A lone tyrosine, set in a loop between a glutamate and a histidine, is the most distinctive residue of this site on an EfeO-type cupredoxin-like domain-containing protein from a Hyphomicrobiales bacterium. Around it lie acidic strands and loops, interspersed with small, uncharged side chains.

Target: MPNVLIASLMTLLVSTGVASADEFALSIKDHHFEPAELQVPAGKEFTLTVTNEDATAEEFESDDFDAEKVIAGHQSVVIHMEPLDAGRYEFFGEYHEDSAKGALVAK

The starting minibinder, 71 residues long: SEAARRRKLRAKLRLKQFLLRFDQFFLEIYQRLLARSGGPIAEEAREAIPRIRRAIERKRAGIAEIRRQLA

Modelled complex:
Amino acid sequence: MPNVLIASLMTLLVSTGVASADEFALSIKDHHFEPAELQVPAGKEFTLTVTNEDATAEEFESDDFDAEKVIAGHQSVVIHMEPLDAGRYEFFGEYHEDSAKGALVAK
Amino acid sequence: SEAARRRKLRAKLRLKQFLLRFDQFFLEIYQRLLARSGGPIAEEAREAIPRIRRAIERKRAGIAEIRRQLA
């Protein structure tokens, strides 16, 4: 099957190019974000994984970078972030907005 | 461009409308848990219900604002 050989070669080339992607993580525990402030690169795309360690659902939300994601108890979501200018970008948990607060700091 | 701005607003509107239905679903679940359960489950529901109602109110306000921007 000649198509399998072509796919294998293309996969190898893509793998070498993707190895430099930025990945960042947050957790929600006891209705608080950990860490509350997370440094991320300015001017670059990155991946943000938010893991809810609590048993009840939470909604990860930011007006600063237009994010709204429901995260069931004990689950994670992956957010693909467009480049941010240098600055501070606030987020919160909509179901516990008085405690679940944090920020991305793009440098 | 104006067309790109309107597309972004319509996408945001659809997302908020979807998440509003999710909030309403969660509210229903917690109301049933409160009515049928005791102990820690009922306490969690009792605390969650007012928080979800505020989230619904905020989403309804956000939807109204987006509709004004699209008018």
């Amino acid at each position: 099957m000649p198509n399998v050989l072509i796919a294998s070669l293309m996969t190898l080339l893509v793998s070498t190019g993707v190895a430099s992607a930025d990945e960042f993580a947050l957790s929600i525990k006891d209705h608080h974000f950990e860490p509350a402030e997370l440094q991320v690169p300015a001017g670059k795309e990155f991946t943000l994984t938010v893991t809810n360690e609590d048993a009840t659902a939470e909604e990860f939300e930011s007006d600063d970078f237009d994010a709204e994601k429901v995260i069931a108890g004990h689950q994670s979501v992956v957010i693909h972030m467009e480049p941010l200018d240098a600055g501070r970008y606030e987020f919160f948990g909509e179901y516990h907005e008085d405690s679940a607060k944090g920020a991305l700091v793009a440098k | 461009s104006e067309a790109a701005r309107r597309r972004k607003l319509r996408a945001k509107l659809r997302l908020k409308q979807f998440l509003l239905r999710f909030d309403q679903f969660f509210l229903e679940i917690y109301q049933r848990l409160l009515a049928r359960s005791g102990g820690p489950i009922a306490e969690e529901a009792r605390e969650a219900i007012p928080r979800i109602r505020r989230a619904i109110e905020r989403k309804r306000a956000g939807i109204a604002e987006i509709r004004r921007q699209l008018a």

However plausible they seem, all structures and binding effects here are predictions, not measurements. Each design makes one or two replacements in the incumbent, the best binder so far. The first incumbent is the starting sequence, which the modelling cannot place on the target with confidence.

## L19R

Problem: Binder L19, in helix 1, has no contacts that can be trusted. Would L19R be a predicted gain or loss for binding?

Solution: A predicted loss. Arginine might seem suited to an acidic site, but the binder still finds no reliable position, so the cause is unclear.

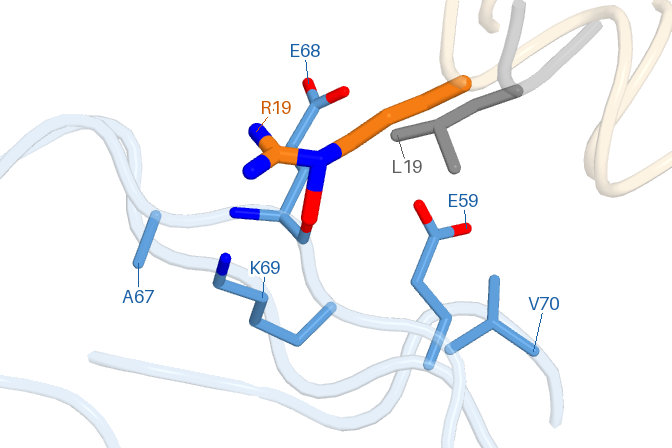
L19R near target E59, E68 and V70, with the old side chain gray, the new one orange and target residues blue. Throughout, dashed lines are the polar contacts of just the one model drawn; some don't hold up in repeat predictions, and the text doesn't count them.

## K16V+F26Y

Problem: Binder K16 and F26, both in helix 1, have no established partners. Does K16V+F26Y sacrifice predicted binding strength?

Solution: Yes, predicted strength falls. The pair removes a positive charge and adds a hydroxyl, but with the placement still uncertain, neither can be blamed.

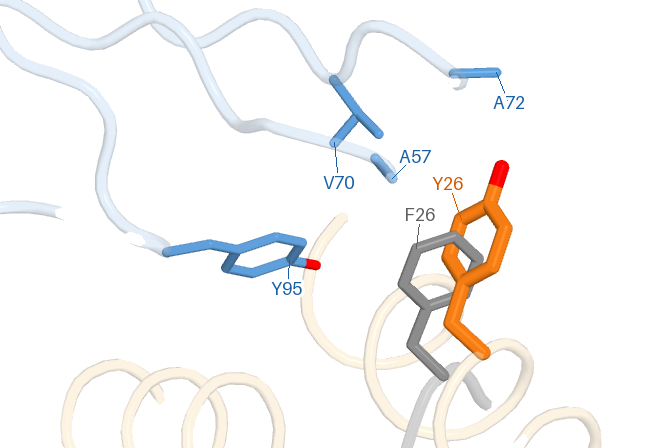
F26Y with target A57, V70, A72 and Y95.

## K16I+D23S

Problem: The contacts of binder K16 and D23, in helix 1, are unknown. How is K16I+D23S expected to bind compared with the incumbent?

Solution: More weakly, by prediction. Two opposite charges disappear together, and no dependable structure shows which matters.

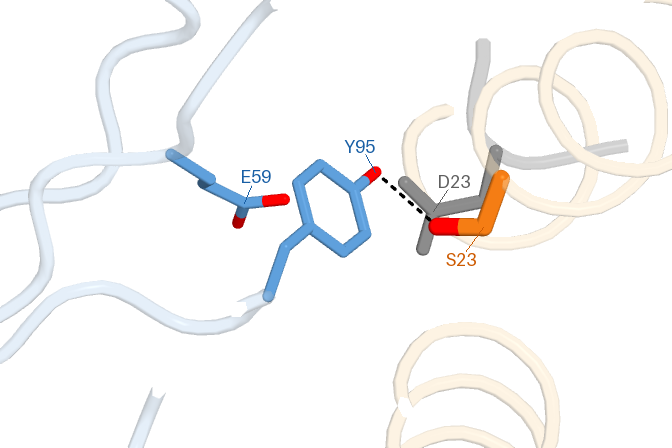
D23S with target E59 and Y95.

## Y30H+R51W

Problem: Binder Y30 in helix 1 and R51 in helix 2 have no settled contacts. With Y30H+R51W, is the binder predicted to become less sticky toward the target?

Solution: No, it is modelled as about equally sticky, and the incumbent stays. A tie between two poorly placed binders says little about either position.

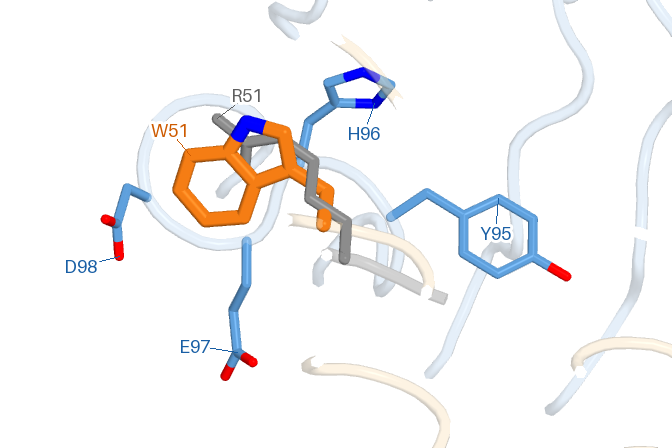
R51W with target Y95, H96, E97 and D98.

## A55R

Problem: Binder A55, in helix 2, has no known partner. Would A55R help or hurt computed binding?

Solution: It is predicted to hurt. Again an added positive charge fails to settle the binder on this acidic surface, and there are no firm contacts to explain why.

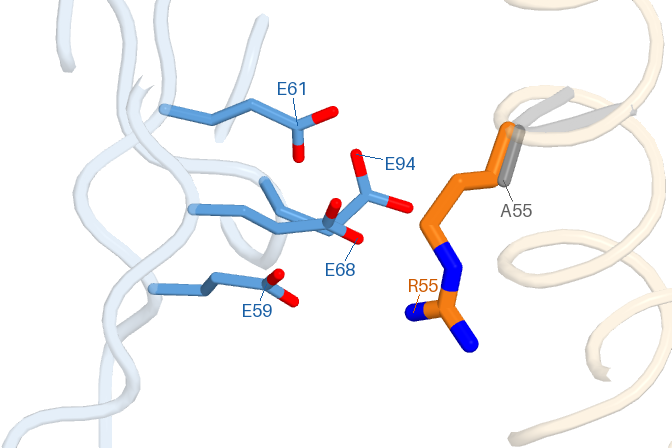
A55R with target E59, E61, E68 and E94, the old binder laid onto the new pose.

## R51E+A55R

Problem: Binder R51 and A55 sit a turn apart in helix 2, their contacts undetermined. Does R51E+A55R give up predicted strength?

Solution: Yes, predicted binding weakens, and the placement remains doubtful. Glutamate could be repelled by the target's acids, but A55R also fares worse alone.

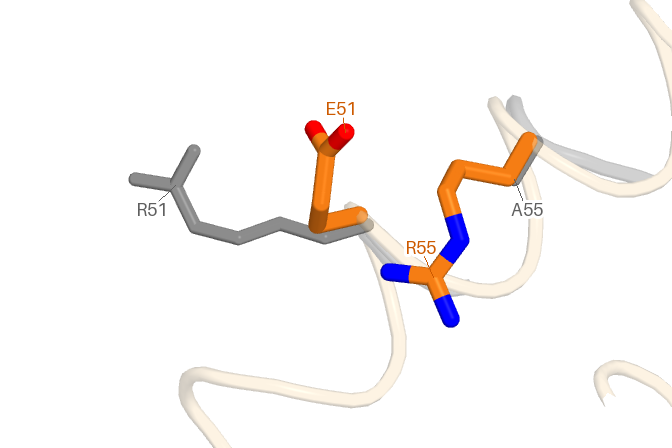
R51E+A55R, the old binder laid onto the new pose, with no target residue close enough to draw.

## L19V+F26Y

Problem: Binder L19 and F26 lie two turns apart in helix 1, neither with a reliable contact. How does the modelled binding of L19V+F26Y compare with the incumbent's?

Solution: It is predicted to be far tighter, and this design becomes the incumbent. The binder now has a defined position, with V19 against target E59 and E68, and Y26 on target A57, V70 and A72. The shorter valine may let the helix sit closer while the ring covers small nonpolar residues, though this design cannot divide the credit.

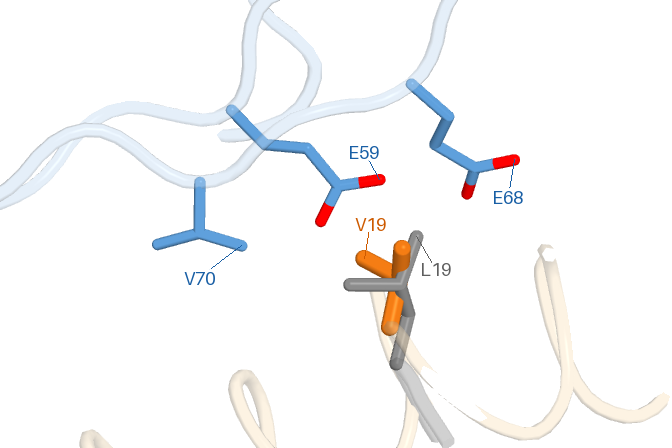
L19V with target E59, E68 and V70.

## R51I

Problem: Binder R51 rests on target Y95 and H96, hydrogen bonds to the Y95 backbone and forms a salt bridge with target D98. Is R51I expected to make the binder less sticky?

Solution: Yes, far less sticky in the prediction, and the defined placement is lost. Isoleucine lacks both the reach and the charge that probably hold this loop.

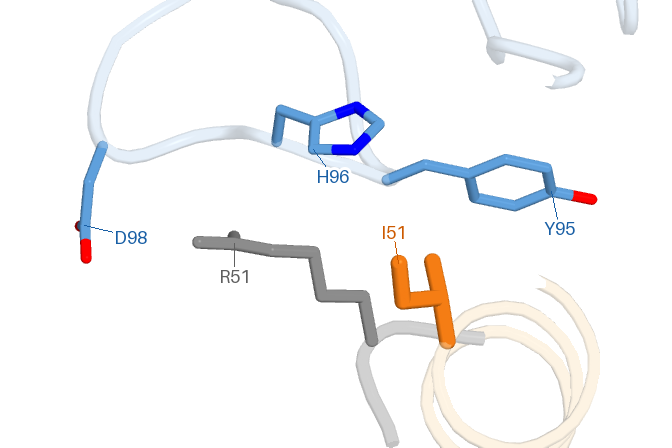
R51I with target Y95, H96 and D98.

## E44A

Problem: Binder E44, in helix 2, only grazes target A55 and T56. Would E44A be a gain or a loss in computed binding?

Solution: A computed gain, and E44A is carried forward. Alanine merely brushes target T56, so new contacts do not explain it. Removing a negative charge near an acidic target may help, as may alanine's preference for helices.

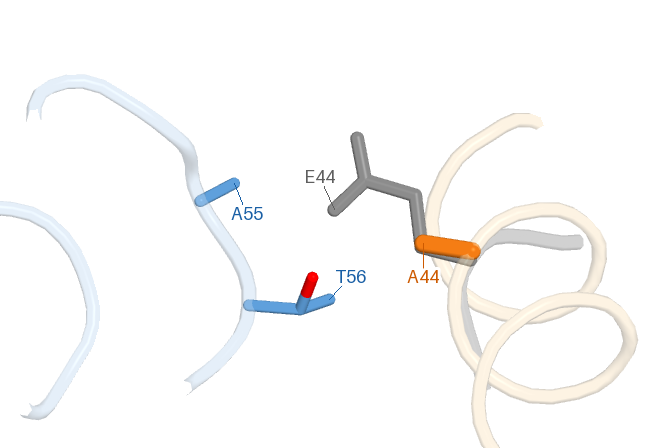
E44A with target A55 and T56.

## V19R+A55Y

Problem: Binder V19 lies against target E59 and E68, and binder A55 against target E94 and Y95. Does V19R+A55Y cost predicted binding strength?

Solution: Yes, the predicted cost is large, and the binder no longer docks convincingly. Both replacements put bulk where small residues meet the target, so crowding by either or both is likely.

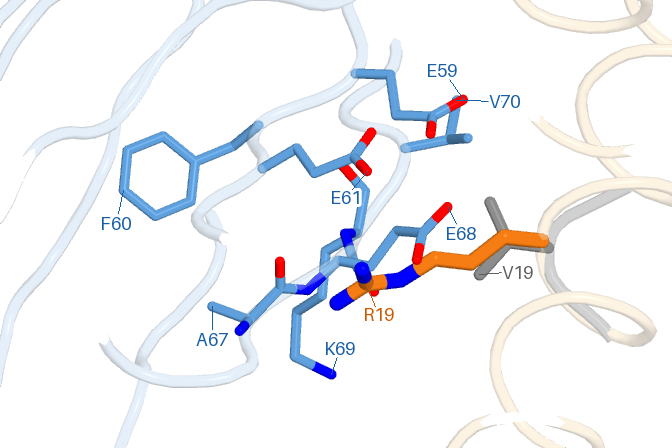
V19R with target E59, E61, E68 and V70, the variant laid onto the earlier design's pose.

## K12H+K59S

Problem: Binder K12, in helix 1, scarcely reaches target D63, while binder K59, in helix 2, forms salt bridges with target E59 and E68. How should K12H+K59S bind relative to the incumbent, by prediction?

Solution: Far more weakly in the model, with no trustworthy placement. Losing the salt bridges of binder K59 is the likelier cause, although K12H is not tested alone.

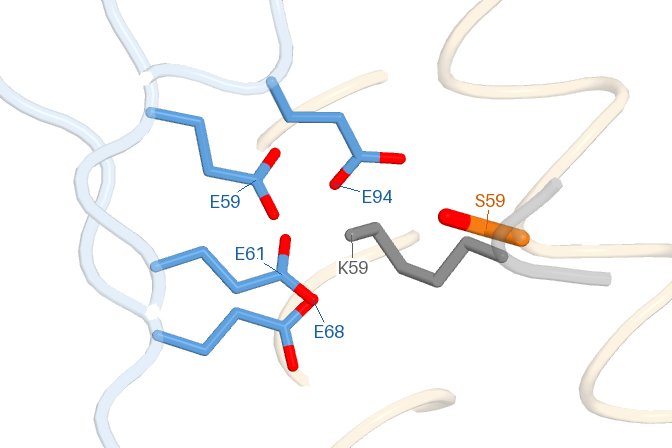
K59S with target E59, E61, E68 and E94.

## Y26E+K59Y

Problem: Binder Y26 covers target A57 and V70, and binder K59 pairs with target E59 and E68. With Y26E+K59Y, does predicted stickiness drop?

Solution: Yes, predicted stickiness drops sharply, and the docking becomes uncertain. One replacement brings a charge to a nonpolar patch, and the other takes a charge away from two acids. Either could be enough.

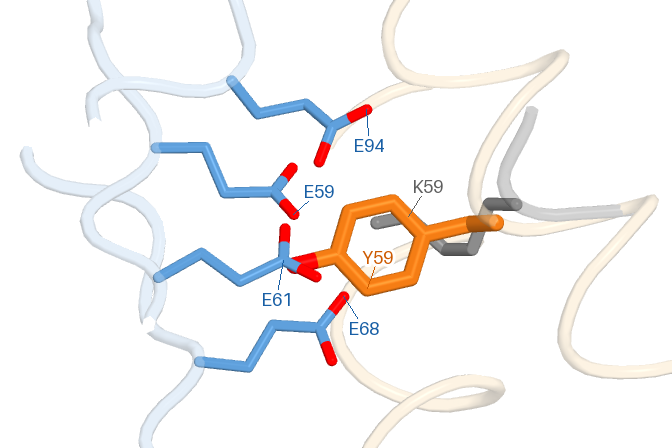
K59Y with target E59, E61, E68 and E94, the variant laid onto the earlier design's pose.

## R51T

Problem: Binder R51 engages the side chain and backbone of target Y95, along with target H96 and D98. Would R51T be a predicted gain or loss?

Solution: A large predicted loss. Threonine keeps the backbone hydrogen bond and the contact with Y95, but reaches neither H96 nor D98. Together with R51I, this suggests that arginine's length and charge are what count.

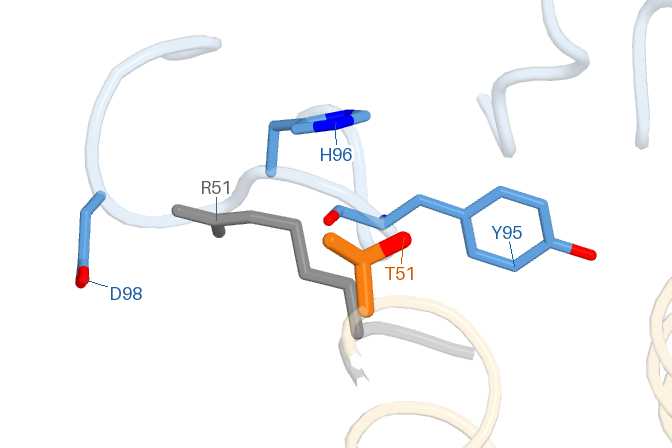
R51T with target Y95, H96 and D98.

## Y26F+I29L

Problem: In helix 1, binder Y26 sits on target A57 and V70, while binder I29 makes no lasting target contact. Does Y26F+I29L sacrifice computed strength?

Solution: No, computed strength improves, making this the incumbent. F26 contacts target A72 as well as A57 and V70, and L29 stays clear of the target. A ring without a hydroxyl may suit this patch better, or leucine may steady the helix. Since position 26 is back to its starting residue, the earlier advance probably owes much to L19V.

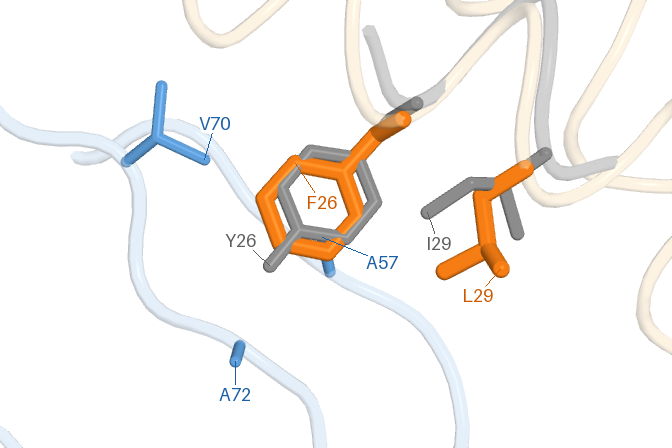
Y26F+I29L with target A57, V70 and A72.

## V19L+A44F

Problem: Binder V19 leans on target E68, and binder A44 just brushes target T56. What is the expected binding of V19L+A44F beside the incumbent's?

Solution: It is expected to be far weaker. Both new residues keep the same partners, but binder L15 loses target E68 and binder F26 loses target A57 and V70. A new salt bridge from binder K12 to target D66 does not compensate. Extra bulk at either position may shift helix 1.

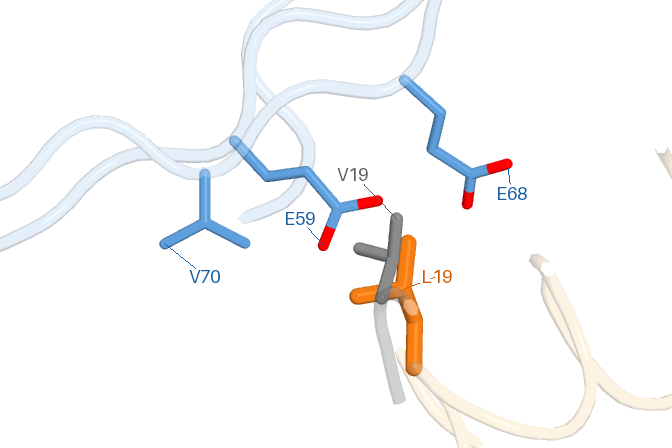
V19L with target E59, E68 and V70.

## F22L

Problem: Binder F22, in helix 1, lies against target V70. Does F22L leave the binder less sticky in the model?

Solution: No, it is predicted to be about as sticky, and the incumbent keeps F22. Leucine also reaches V70, suggesting that this contact needs nonpolar bulk but not necessarily a ring.

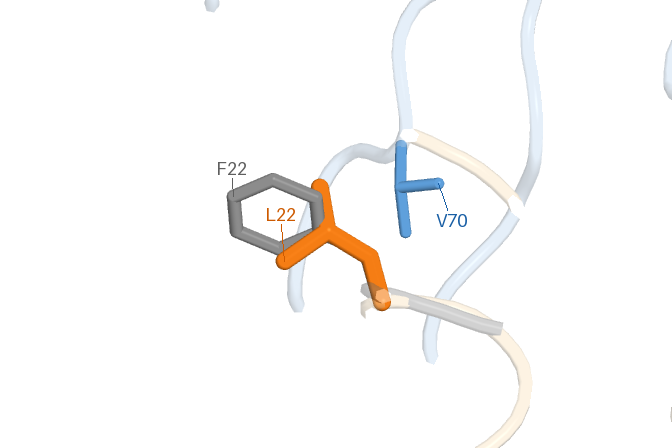
F22L with target V70.

## Y30L

Problem: Binder Y30 rests on target T56 and hydrogen bonds to the backbone of target A57. Is Y30L a gain or a loss for predicted binding?

Solution: A large predicted loss. Leucine makes no lasting target contact, and the interface rearranges. Binder F26 leaves target V70 and A72 for Y95, and binder D23 stops packing on Y95. Binder K12 and K16 gain salt bridges with target D66 and D63, respectively, without making up the difference. Tyrosine's ring and hydroxyl probably anchor this end of the helix.

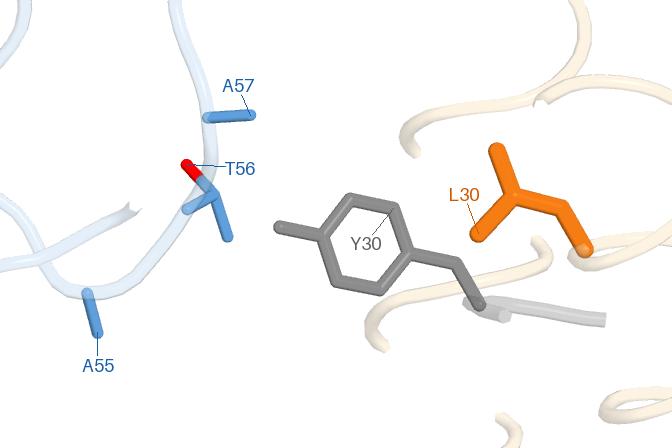
Y30L with target A55, T56 and A57.

## D23L

Problem: Binder D23 touches and hydrogen bonds to target Y95, but lies close to the like charge of target E59. Does D23L sacrifice predicted strength?

Solution: Yes, a great deal of predicted strength, and the binder has no reliable placement. Leucine removes the repulsion but cannot form the hydrogen bond, which apparently matters more. Its bulk may also fit poorly.

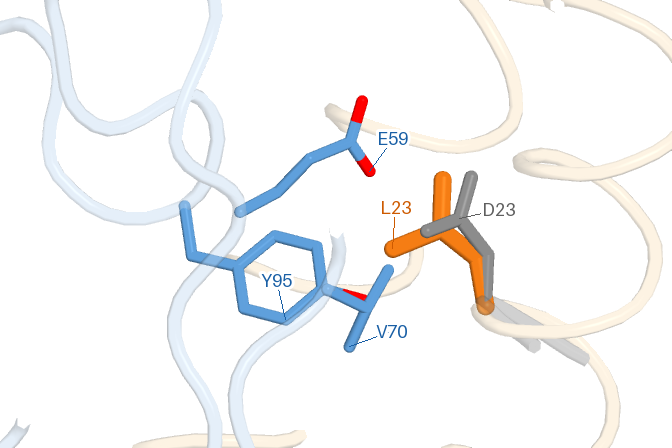
D23L with target E59, V70 and Y95, the variant laid onto the earlier design's pose.

## What this target wants

The best design overall is the one from Y26F+I29L, which differs from the start by L19V+I29L+E44A. It is predicted to bind far better, with a confidently modelled interface.

Final binder: SEAARRRKLRAKLRLKQFVLRFDQFFLELYQRLLARSGGPIAEAAREAIPRIRRAIERKRAGIAEIRRQLA

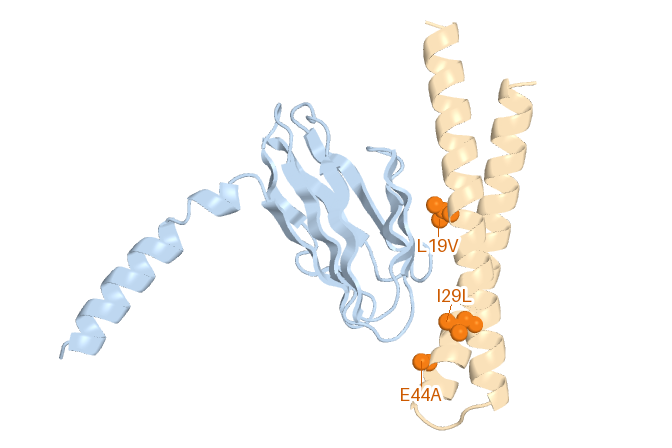
The final complex, with the target pale blue, the binder pale orange and side chains that differ from the start as orange spheres.

The predictions favor a binder that surrounds target Y95. Binder D23 supplies a hydrogen bond, I52 and A55 lie against it, and the long, positive R51 spans target Y95, H96 and D98. Nearby, binder E47 hydrogen bonds to target H96.

For the target's uncharged patch, they favor phenylalanine at binder position 26 over target A57, V70 and A72, phenylalanine or leucine at 22, and tyrosine at 30 to reach target T56 and the A57 backbone. The target's acids are met by long, positive side chains: binder K16 with target E61 and E68, binder R58 with target E94 and E97, and binder K59 with target E59 and E68. Several of these contacts, including those of E47, I52 and R58, are never tested by replacement.

The predictions also favor small binder residues: valine at 19 and alanine at 44 and 55. They weigh against adding bulk there, even with a complementary charge, and against shortening R51 or trading the hydrogen bonds of D23 and Y30 for leucine. Paired replacements suggest avoiding an acid at 26 and the loss of lysine at 59 as well.